# Tuning a minibinder against SdhE

The target was the FAD assembly factor SdhE from an unclassified Eikenella.

Target sequence: MRFQTQRGLLGLGILLKQFMAAKFSRLSGTKLAVFTKLLTSPDSELFAQVNGQNLAADAKSESLLGKIRNSR

Starting minibinder: SMSPFERYAEILAEIPALRGHIERTRRARAEASPERSSFKSIASAVLTVYFKELEKGNPRLAERLKRLAVGILLEALAA

Computed backbone of the complex, before any changes:
């Protein structure tokens, strides 16, 4: 398994865990729906979007992805 | 209607790592509103274990956990 791919997955796991701890409880309405939609993606696509390798389909998804990326 | 815990009990029983998290969440729900916040709390616990199992390299279990969390969140959005 490639080190870079595995390191990327581990880093995303930590980032998402920090997002869950800090910001998830405050999601409601439209933002919670956007988050749920992101979760329906395959893990590889989800992590590529969180990493910034792929753009999300819409601006609301990108805004939420930005919040996830900034949870460091 | 059934609580999120009761609806997902069979899947949760197959995943011992979830049992403590889910039971703690169910007890907290009994002290608060059983609606959207209860569903969000259960989903949060399931997603926490999803991330753990993904890090462990258990992708089949991680996928089941993610699907469970999505189902629970969809119920929270409907409430």
């Amino acid at each position: 398994m490639r080190f870079q791919t595995q390191r990327g997955l581990l880093g995303l796991g930590i980032l998402l865990k920090q997002f869950m701890a800090a910001k998830f409880s405050r999601l409601s309405g439209t933002k919670l729906a956007v988050f749920t939609k992101l979760l329906t993606s395959p893990d590889s696509e989800l992590f590529a979007q969180v990493n910034g390798q792929n753009l999300a389909a819409d601006a609301k998804s990108e805004s939420l992805l930005g919040k996830i990326r900034n949870s460091r | 209607s059934m609580s999120p815990f009761e609806r997902y009990a069979e899947i949760l029983a197959e995943i011992p790592a979830l049992r403590g998290h889910i039971e703690r969440t169910r007890r907290a729900r009994a002290e608060a509103s059983p609606e959207r916040s209860s569903f969000k709390s259960i989903a949060s616990a399931v997603l926490t274990v999803y991330f753990k199992e993904l890090e462990k390299g258990n992708p089949r279990l991680a996928e089941r956990l993610k699907r469970l969390a999505v189902g629970i969140l969809l119920e929270a959005l409907a409430a």

All structures here were computed rather than measured, so read every effect on binding as a prediction.

## The hydrophobic face of binder helices 3 and 4

The first mutant was T25V+F51M. Binder T25, in helix 2, had no lasting contact with the target, while F51, in helix 3, lay against target L16, K17 and M20. Computationally, the mutant bound more favorably than the starting design and became the reference, the design on which further mutations were made and judged. M51 kept the same partners, and binder L54 traded target F47 for L12. Flexible methionine may have fitted this patch better than a rigid ring, though the mutations were not tested separately.

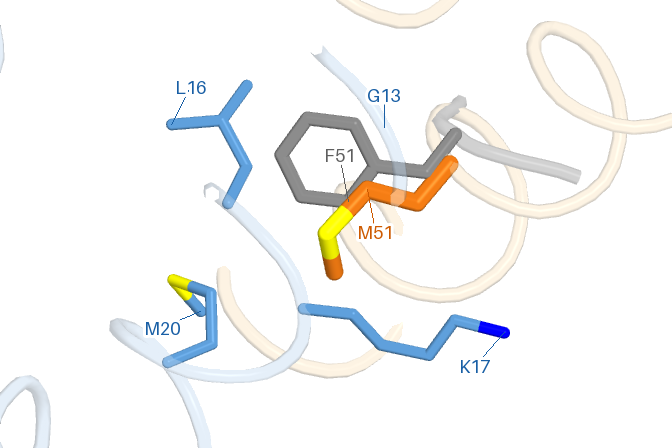
F51M beside target G13, L16, K17 and M20, with the old side chain in gray, the new one in orange and target residues in blue. Only one of the repeated predictions is pictured each time, with dashes for its possible hydrogen bonds; the description keeps to bonds found in a majority of the models.

L47D+L73A changed two binder leucines: L47 in helix 3 had touched target M20, F35 and L39, and L73 in helix 4 had touched target F24 and T36. With these mutations, engagement was predicted to be severely impaired, and the reference stood. No reliable bound arrangement emerged. Aspartate probably put a charge in a greasy patch while alanine left a gap, and either could have been costly.

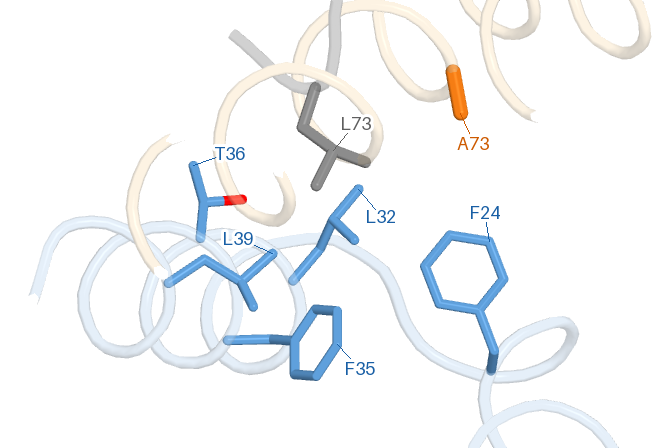
L73A overlaid on the reference pose, with target F24, L32, F35, T36 and L39.

L73F enlarged the same binder leucine beside target F24 and T36. Against SdhE, it made for a much worse predicted binder and was dropped. The ring reached target F24, L32, F35, T36 and L39, but binder K40, M51 and L54 lost their packing against target S25, M20 and L12, respectively. The added bulk may have levered helix 3 out of place, a reason to check the whole interface whenever one residue gains contacts.

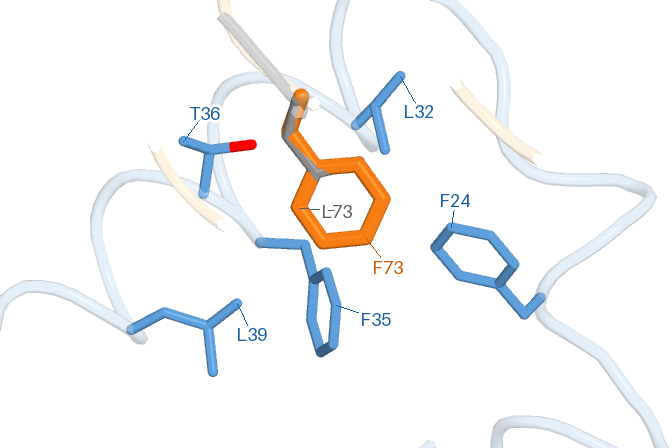
L73F among target F24, L32, F35, T36 and L39.

V70N+L73D made two helix 4 positions polar. Binder V70 had rested on target L39 and T40, and L73 on target F24 and T36. Set against the reference, the mutant was predicted to bind far more weakly. It could not be placed on the target with confidence, plausibly because asparagine and aspartate give up water at a high price when they meet a largely nonpolar surface.

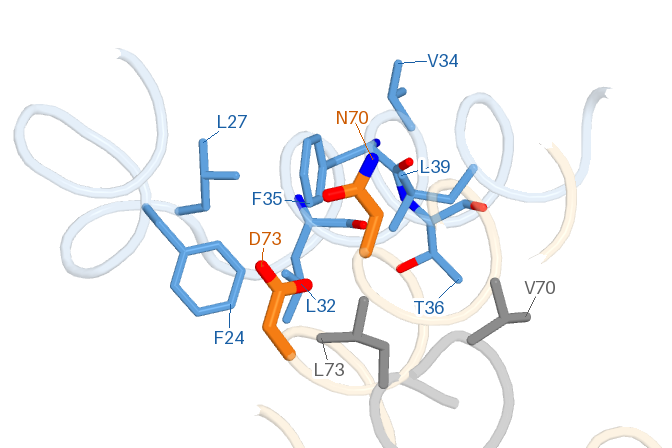
V70N+L73D overlaid on the reference pose, with target F24, L27, L32, V34, F35, T36 and L39.

## Around target F24 and L32, and a binder loop

Next came K40Y+S44D+A76I. In binder helix 3, K40 had hydrogen-bonded to the backbone of target F24, S25 and L27, and S44 had touched target F24; A76 in helix 4 had no regular partner. The computed effect on binding was strongly unfavorable. There was no trustworthy pose in which to trace the cause, though a bulky tyrosine or a carboxylate beside the target F24 ring could have fitted poorly.

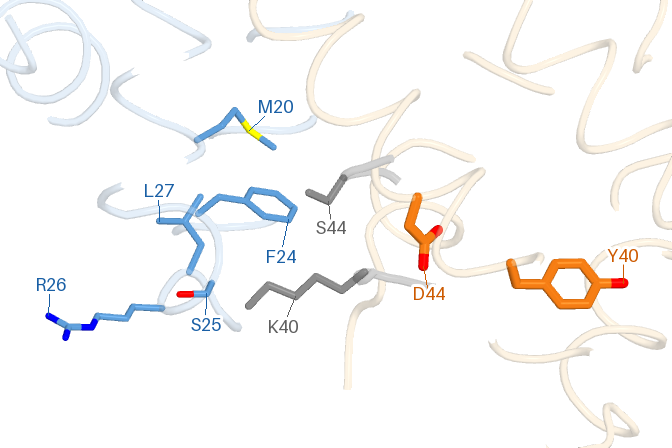
K40Y+S44D overlaid on the reference pose, with target M20, F24, S25, R26 and L27.

L47T+L77F altered binder L47, which had sat on target M20, F35 and L39, and L77, which had met target L32 and A33 from the end of helix 4. After these mutations, the binder showed a large loss in predicted affinity relative to the reference. Its position on the target was uncertain. Threonine may have been too short and polar for its site, phenylalanine too large, or both.

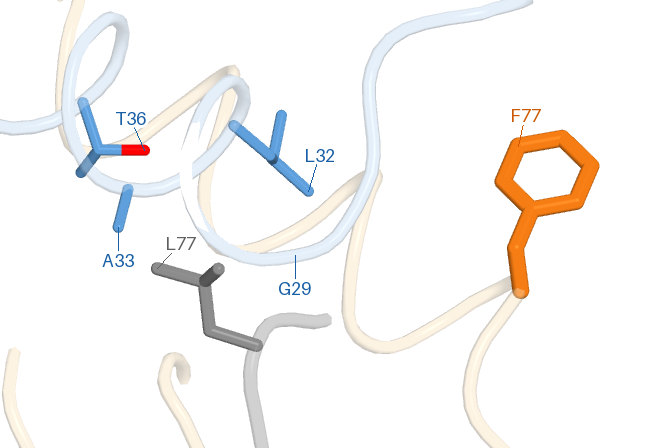
L77F overlaid on the reference pose, with target G29, L32, A33 and T36.

A32G removed a methyl group from a binder loop residue that made no persistent contact with the target. In the model, the binder carrying it compared favorably with the reference and replaced it. G32 also stayed clear of the target. Binder L77 picked up target T36, while K40 gained target L32 but gave up its packing on S25 and its hydrogen bond to F24. Glycine may have let the helices settle differently, but no direct contact explained the gain.

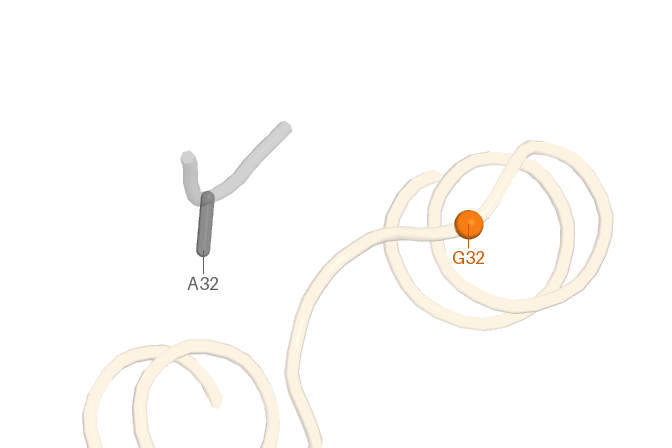
A32G with the old binder laid onto the new pose and no target residue near enough to draw.

K40M replaced the binder lysine that now lay against target F24 and L32 and hydrogen-bonded to the backbone of target S25 and L27. Engagement was predicted to be preserved, and the reference stayed. M40 nestled against target F24, S25 and L32, suggesting that nonpolar packing could make up for the missing hydrogen bonds.

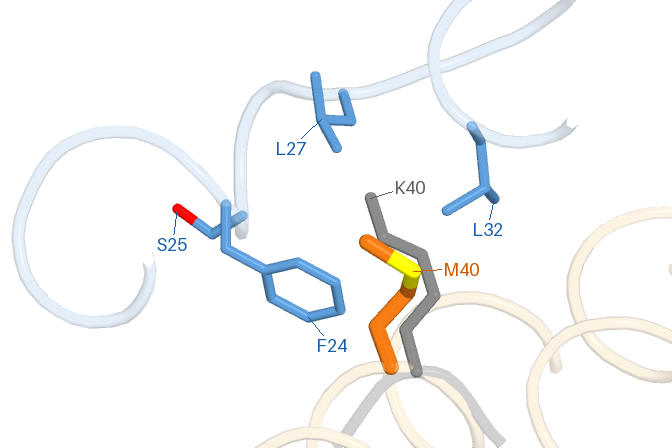
K40M beside target F24, S25, L27 and L32.

K40M+R67M repeated that exchange and added one at binder R67, a helix 4 residue without a stable target partner. The pair made for an essentially unchanged binder in the prediction and was not kept. M40 packed as before, and binder L54 gained target D43 and F47, while L77 lost target T36. M67 remained unengaged, which probably explained why it added little.

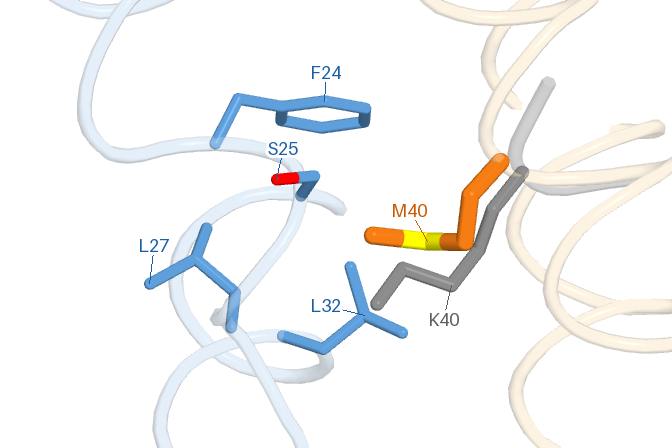
K40M in the double mutant, with target F24, S25, L27 and L32.

## Target D43 and the flanks of the hydrophobic face

Y50N+E63D shortened two binder residues near target D43. Y50 in helix 3 had leaned on it and hydrogen-bonded to it, while E63 in helix 4 had held a like charge close by. Compared with the reference, the mutant was expected to bind much more weakly. No dependable pose was found. Asparagine likely lacked the reach and broad surface of tyrosine, and aspartate retained the negative charge.

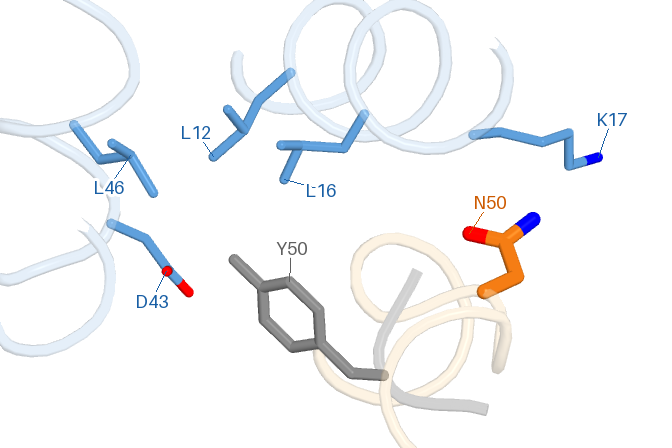
Y50N overlaid on the reference pose, with target L12, L16, K17, D43 and L46.

S44M+V70M lengthened binder S44, next to target F24, and V70, next to target L39 and T40. The modelled effect on binding was highly unfavorable. M44 added target M20 and M70 kept the valine's partners, but binder L47 lost target L39 and L77 lost target T36. One of the methionines may have crowded the neighboring leucines off their sites, although the pair did not reveal which.

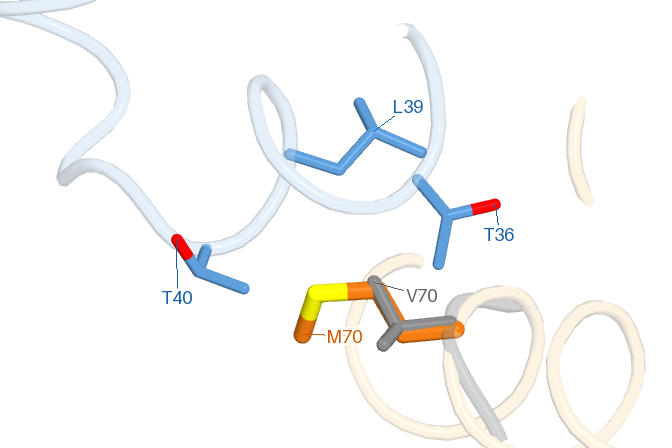
V70M beside target T36, L39 and T40.

F39L changed a binder helix 3 residue that had no consistent contact with the target. Afterward, predicted affinity was on a par with the reference, which was retained. The leucine did not engage the target either, so the position seemed tolerant of this swap, even though the salt bridge from binder E55 to target K17 disappeared.

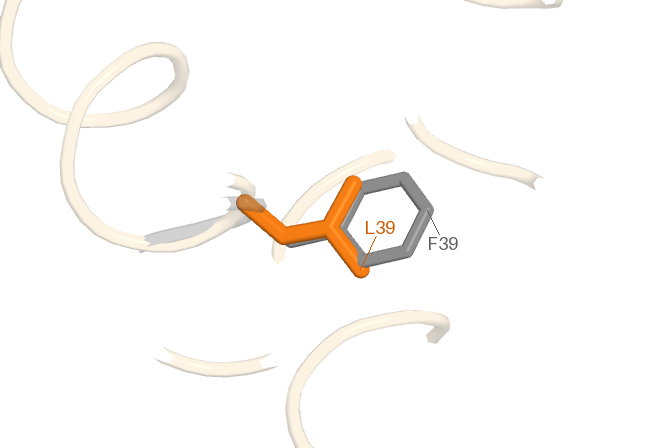
F39L, with no target residue close enough to be shown.

L77F was then tried alone, replacing the binder leucine that touched target L32, A33 and T36. Computationally, this mutant bound far less favorably than the reference. F77 held only target A33, and binder Y50 no longer packed against target D43. The flat ring apparently could not sit where the branched leucine had, so hydrophobicity alone was not enough.

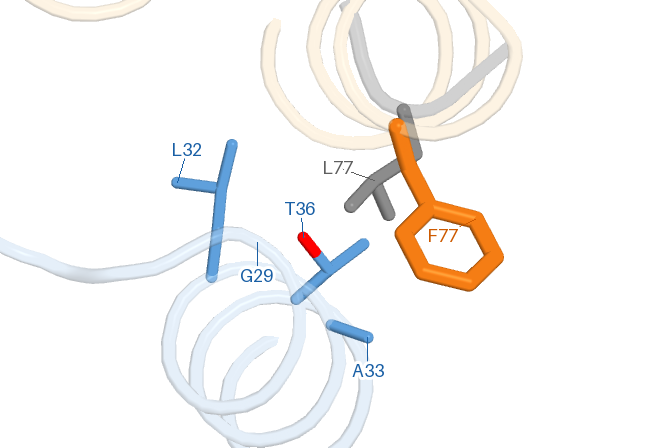
L77F beside target G29, L32, A33 and T36.

## The charged rim and the length of binder helix 3

M51E+E63K changed binder M51, which had covered target L16, K17 and M20, and reversed the charge of E63 near target D43. With this pair, engagement was expected to be impaired, and neither mutation was kept. E51 still touched target L16 and K17 and hydrogen-bonded to the K17 backbone, but lost M20. Binder E55 lost its salt bridge to target K17, and K63 found no steady partner. The cost of a charge at position 51 may have outweighed any relief of repulsion at 63.

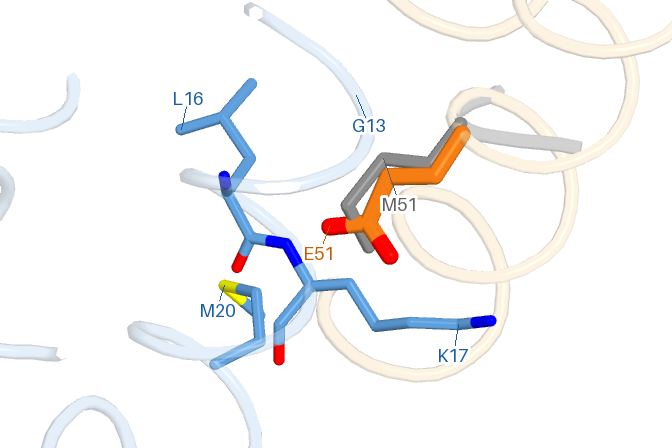
M51E beside target G13, L16, K17 and M20.

K40M+S44R+E63R revisited three binder sites. K40 had engaged target F24 and L32 and the backbone of S25 and L27, S44 had touched target F24, and E63 had sat near target D43. Together the mutations made for a better predicted binder, which became the reference. M40 met target F24, S25 and L32, R44 spanned target M20 and F24, and R63 only grazed target D43. Binder L54 gained target D43 and F47, as it had in K40M+R67M. Since K40M alone had been neutral, the gain probably involved the longer side chain at 44, the removal of repulsion at 63, or both.

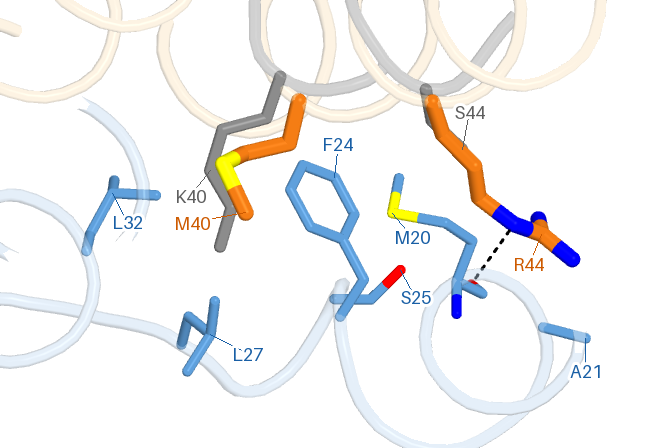
K40M+S44R with target M20, A21, F24, S25, L27 and L32.

R44K exchanged the binder arginine lying across target M20 and F24 for another long, positive residue. Mutant and reference were predicted to bind about equally, and arginine stayed. K44 kept both contacts, which suggested that the hydrocarbon stem mattered more than the exact group at its tip.

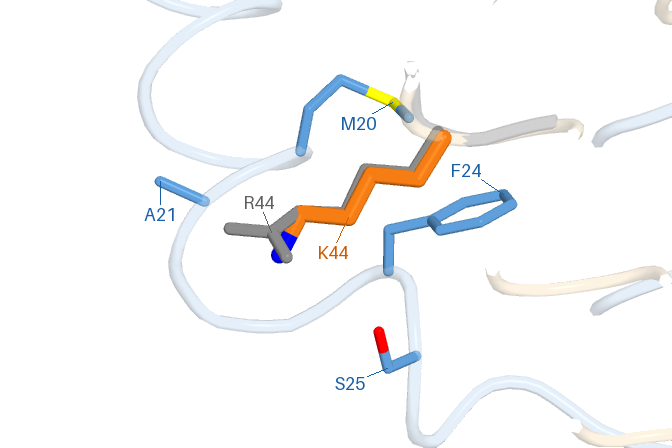
R44K beside target M20, A21, F24 and S25.

Y50F+M51E altered adjacent binder residues. Y50 had hydrogen-bonded to target D43 and rested on D43 and F47, while M51 had touched target L16 and K17. The predicted effect on binding was sharply unfavorable. F50 merely brushed target D43, and E51 scarcely reached target L16. Removing the hydroxyl and placing a charge beside a leucine probably loosened this end of the interface, though their shares could not be separated.

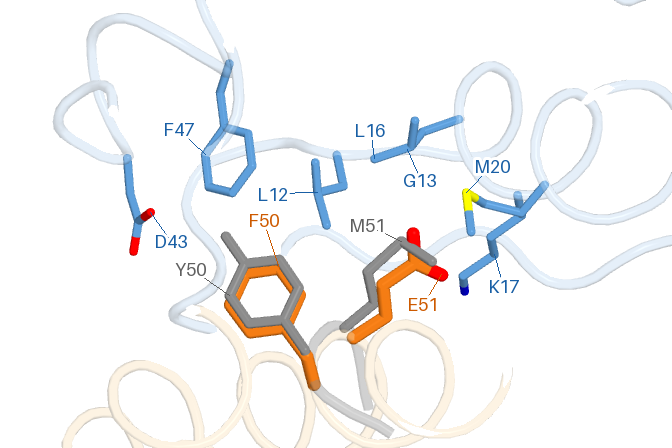
Y50F+M51E with target L12, G13, L16, K17, M20, D43 and F47.

## The loop between binder helices 3 and 4

G57Q added a side chain to a binder loop glycine that had no sustained target contact. After the mutation, the binder showed a large drop in computed affinity relative to the reference. Q57 found no partner, but the pose shifted: binder L54 left target D43, E55 lost its salt bridge to target K17, and K66 lost its hydrogen bond to the target L39 backbone. Glycine adopts backbone angles that other residues resist, and this turn may have needed them to align the two binding helices.

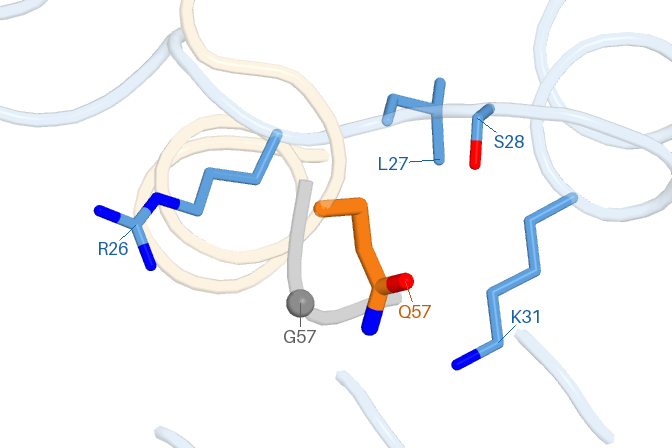
G57Q with the old binder laid onto the new pose, showing target R26, L27, S28 and K31.

## The whole interface

The best design carried T25V+A32G+K40M+S44R+F51M+E63R. It was predicted to bind far better than the starting design, and its interface was modelled with confidence.

Final sequence: SMSPFERYAEILAEIPALRGHIERVRRARAEGSPERSSFMSIARAVLTVYMKELEKGNPRLARRLKRLAVGILLEALAA

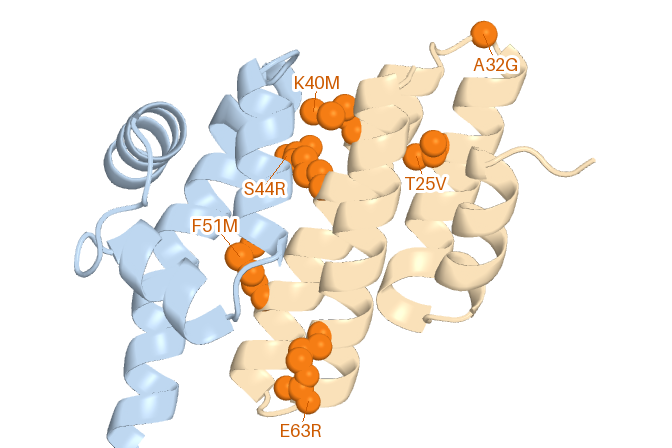
The final complex, with the target in pale blue, the binder in pale orange and side chains that differ from the start as orange spheres.

The predictions favored a binder with medium-sized aliphatic side chains at L47, V70, L73 and L77, covering target M20, F24, L32, A33, F35, T36, L39 and T40. Phenylalanine at 73 or 77 was enough for a large predicted loss, and every combination that put a polar residue on this face fared badly. Beside target F24, the models accepted lysine or methionine at binder position 40, and lysine served as well as arginine at 44.

Toward the other end, they favored binder Y50 hydrogen-bonded to target D43 and methionine at 51 against target L16 and K17. Salt bridges from binder K66 to target D43 and from E55 to target K17 completed the rim, although neither binder residue was mutated. The best design also had arginine in place of an acid at 63, and glycine at loop positions 32 and 57. On these predictions, the things to avoid were extra bulk or charge on the aliphatic face, combinations that removed Y50 or put an acid at 44 or 51, and loss of the glycine between the binding helices.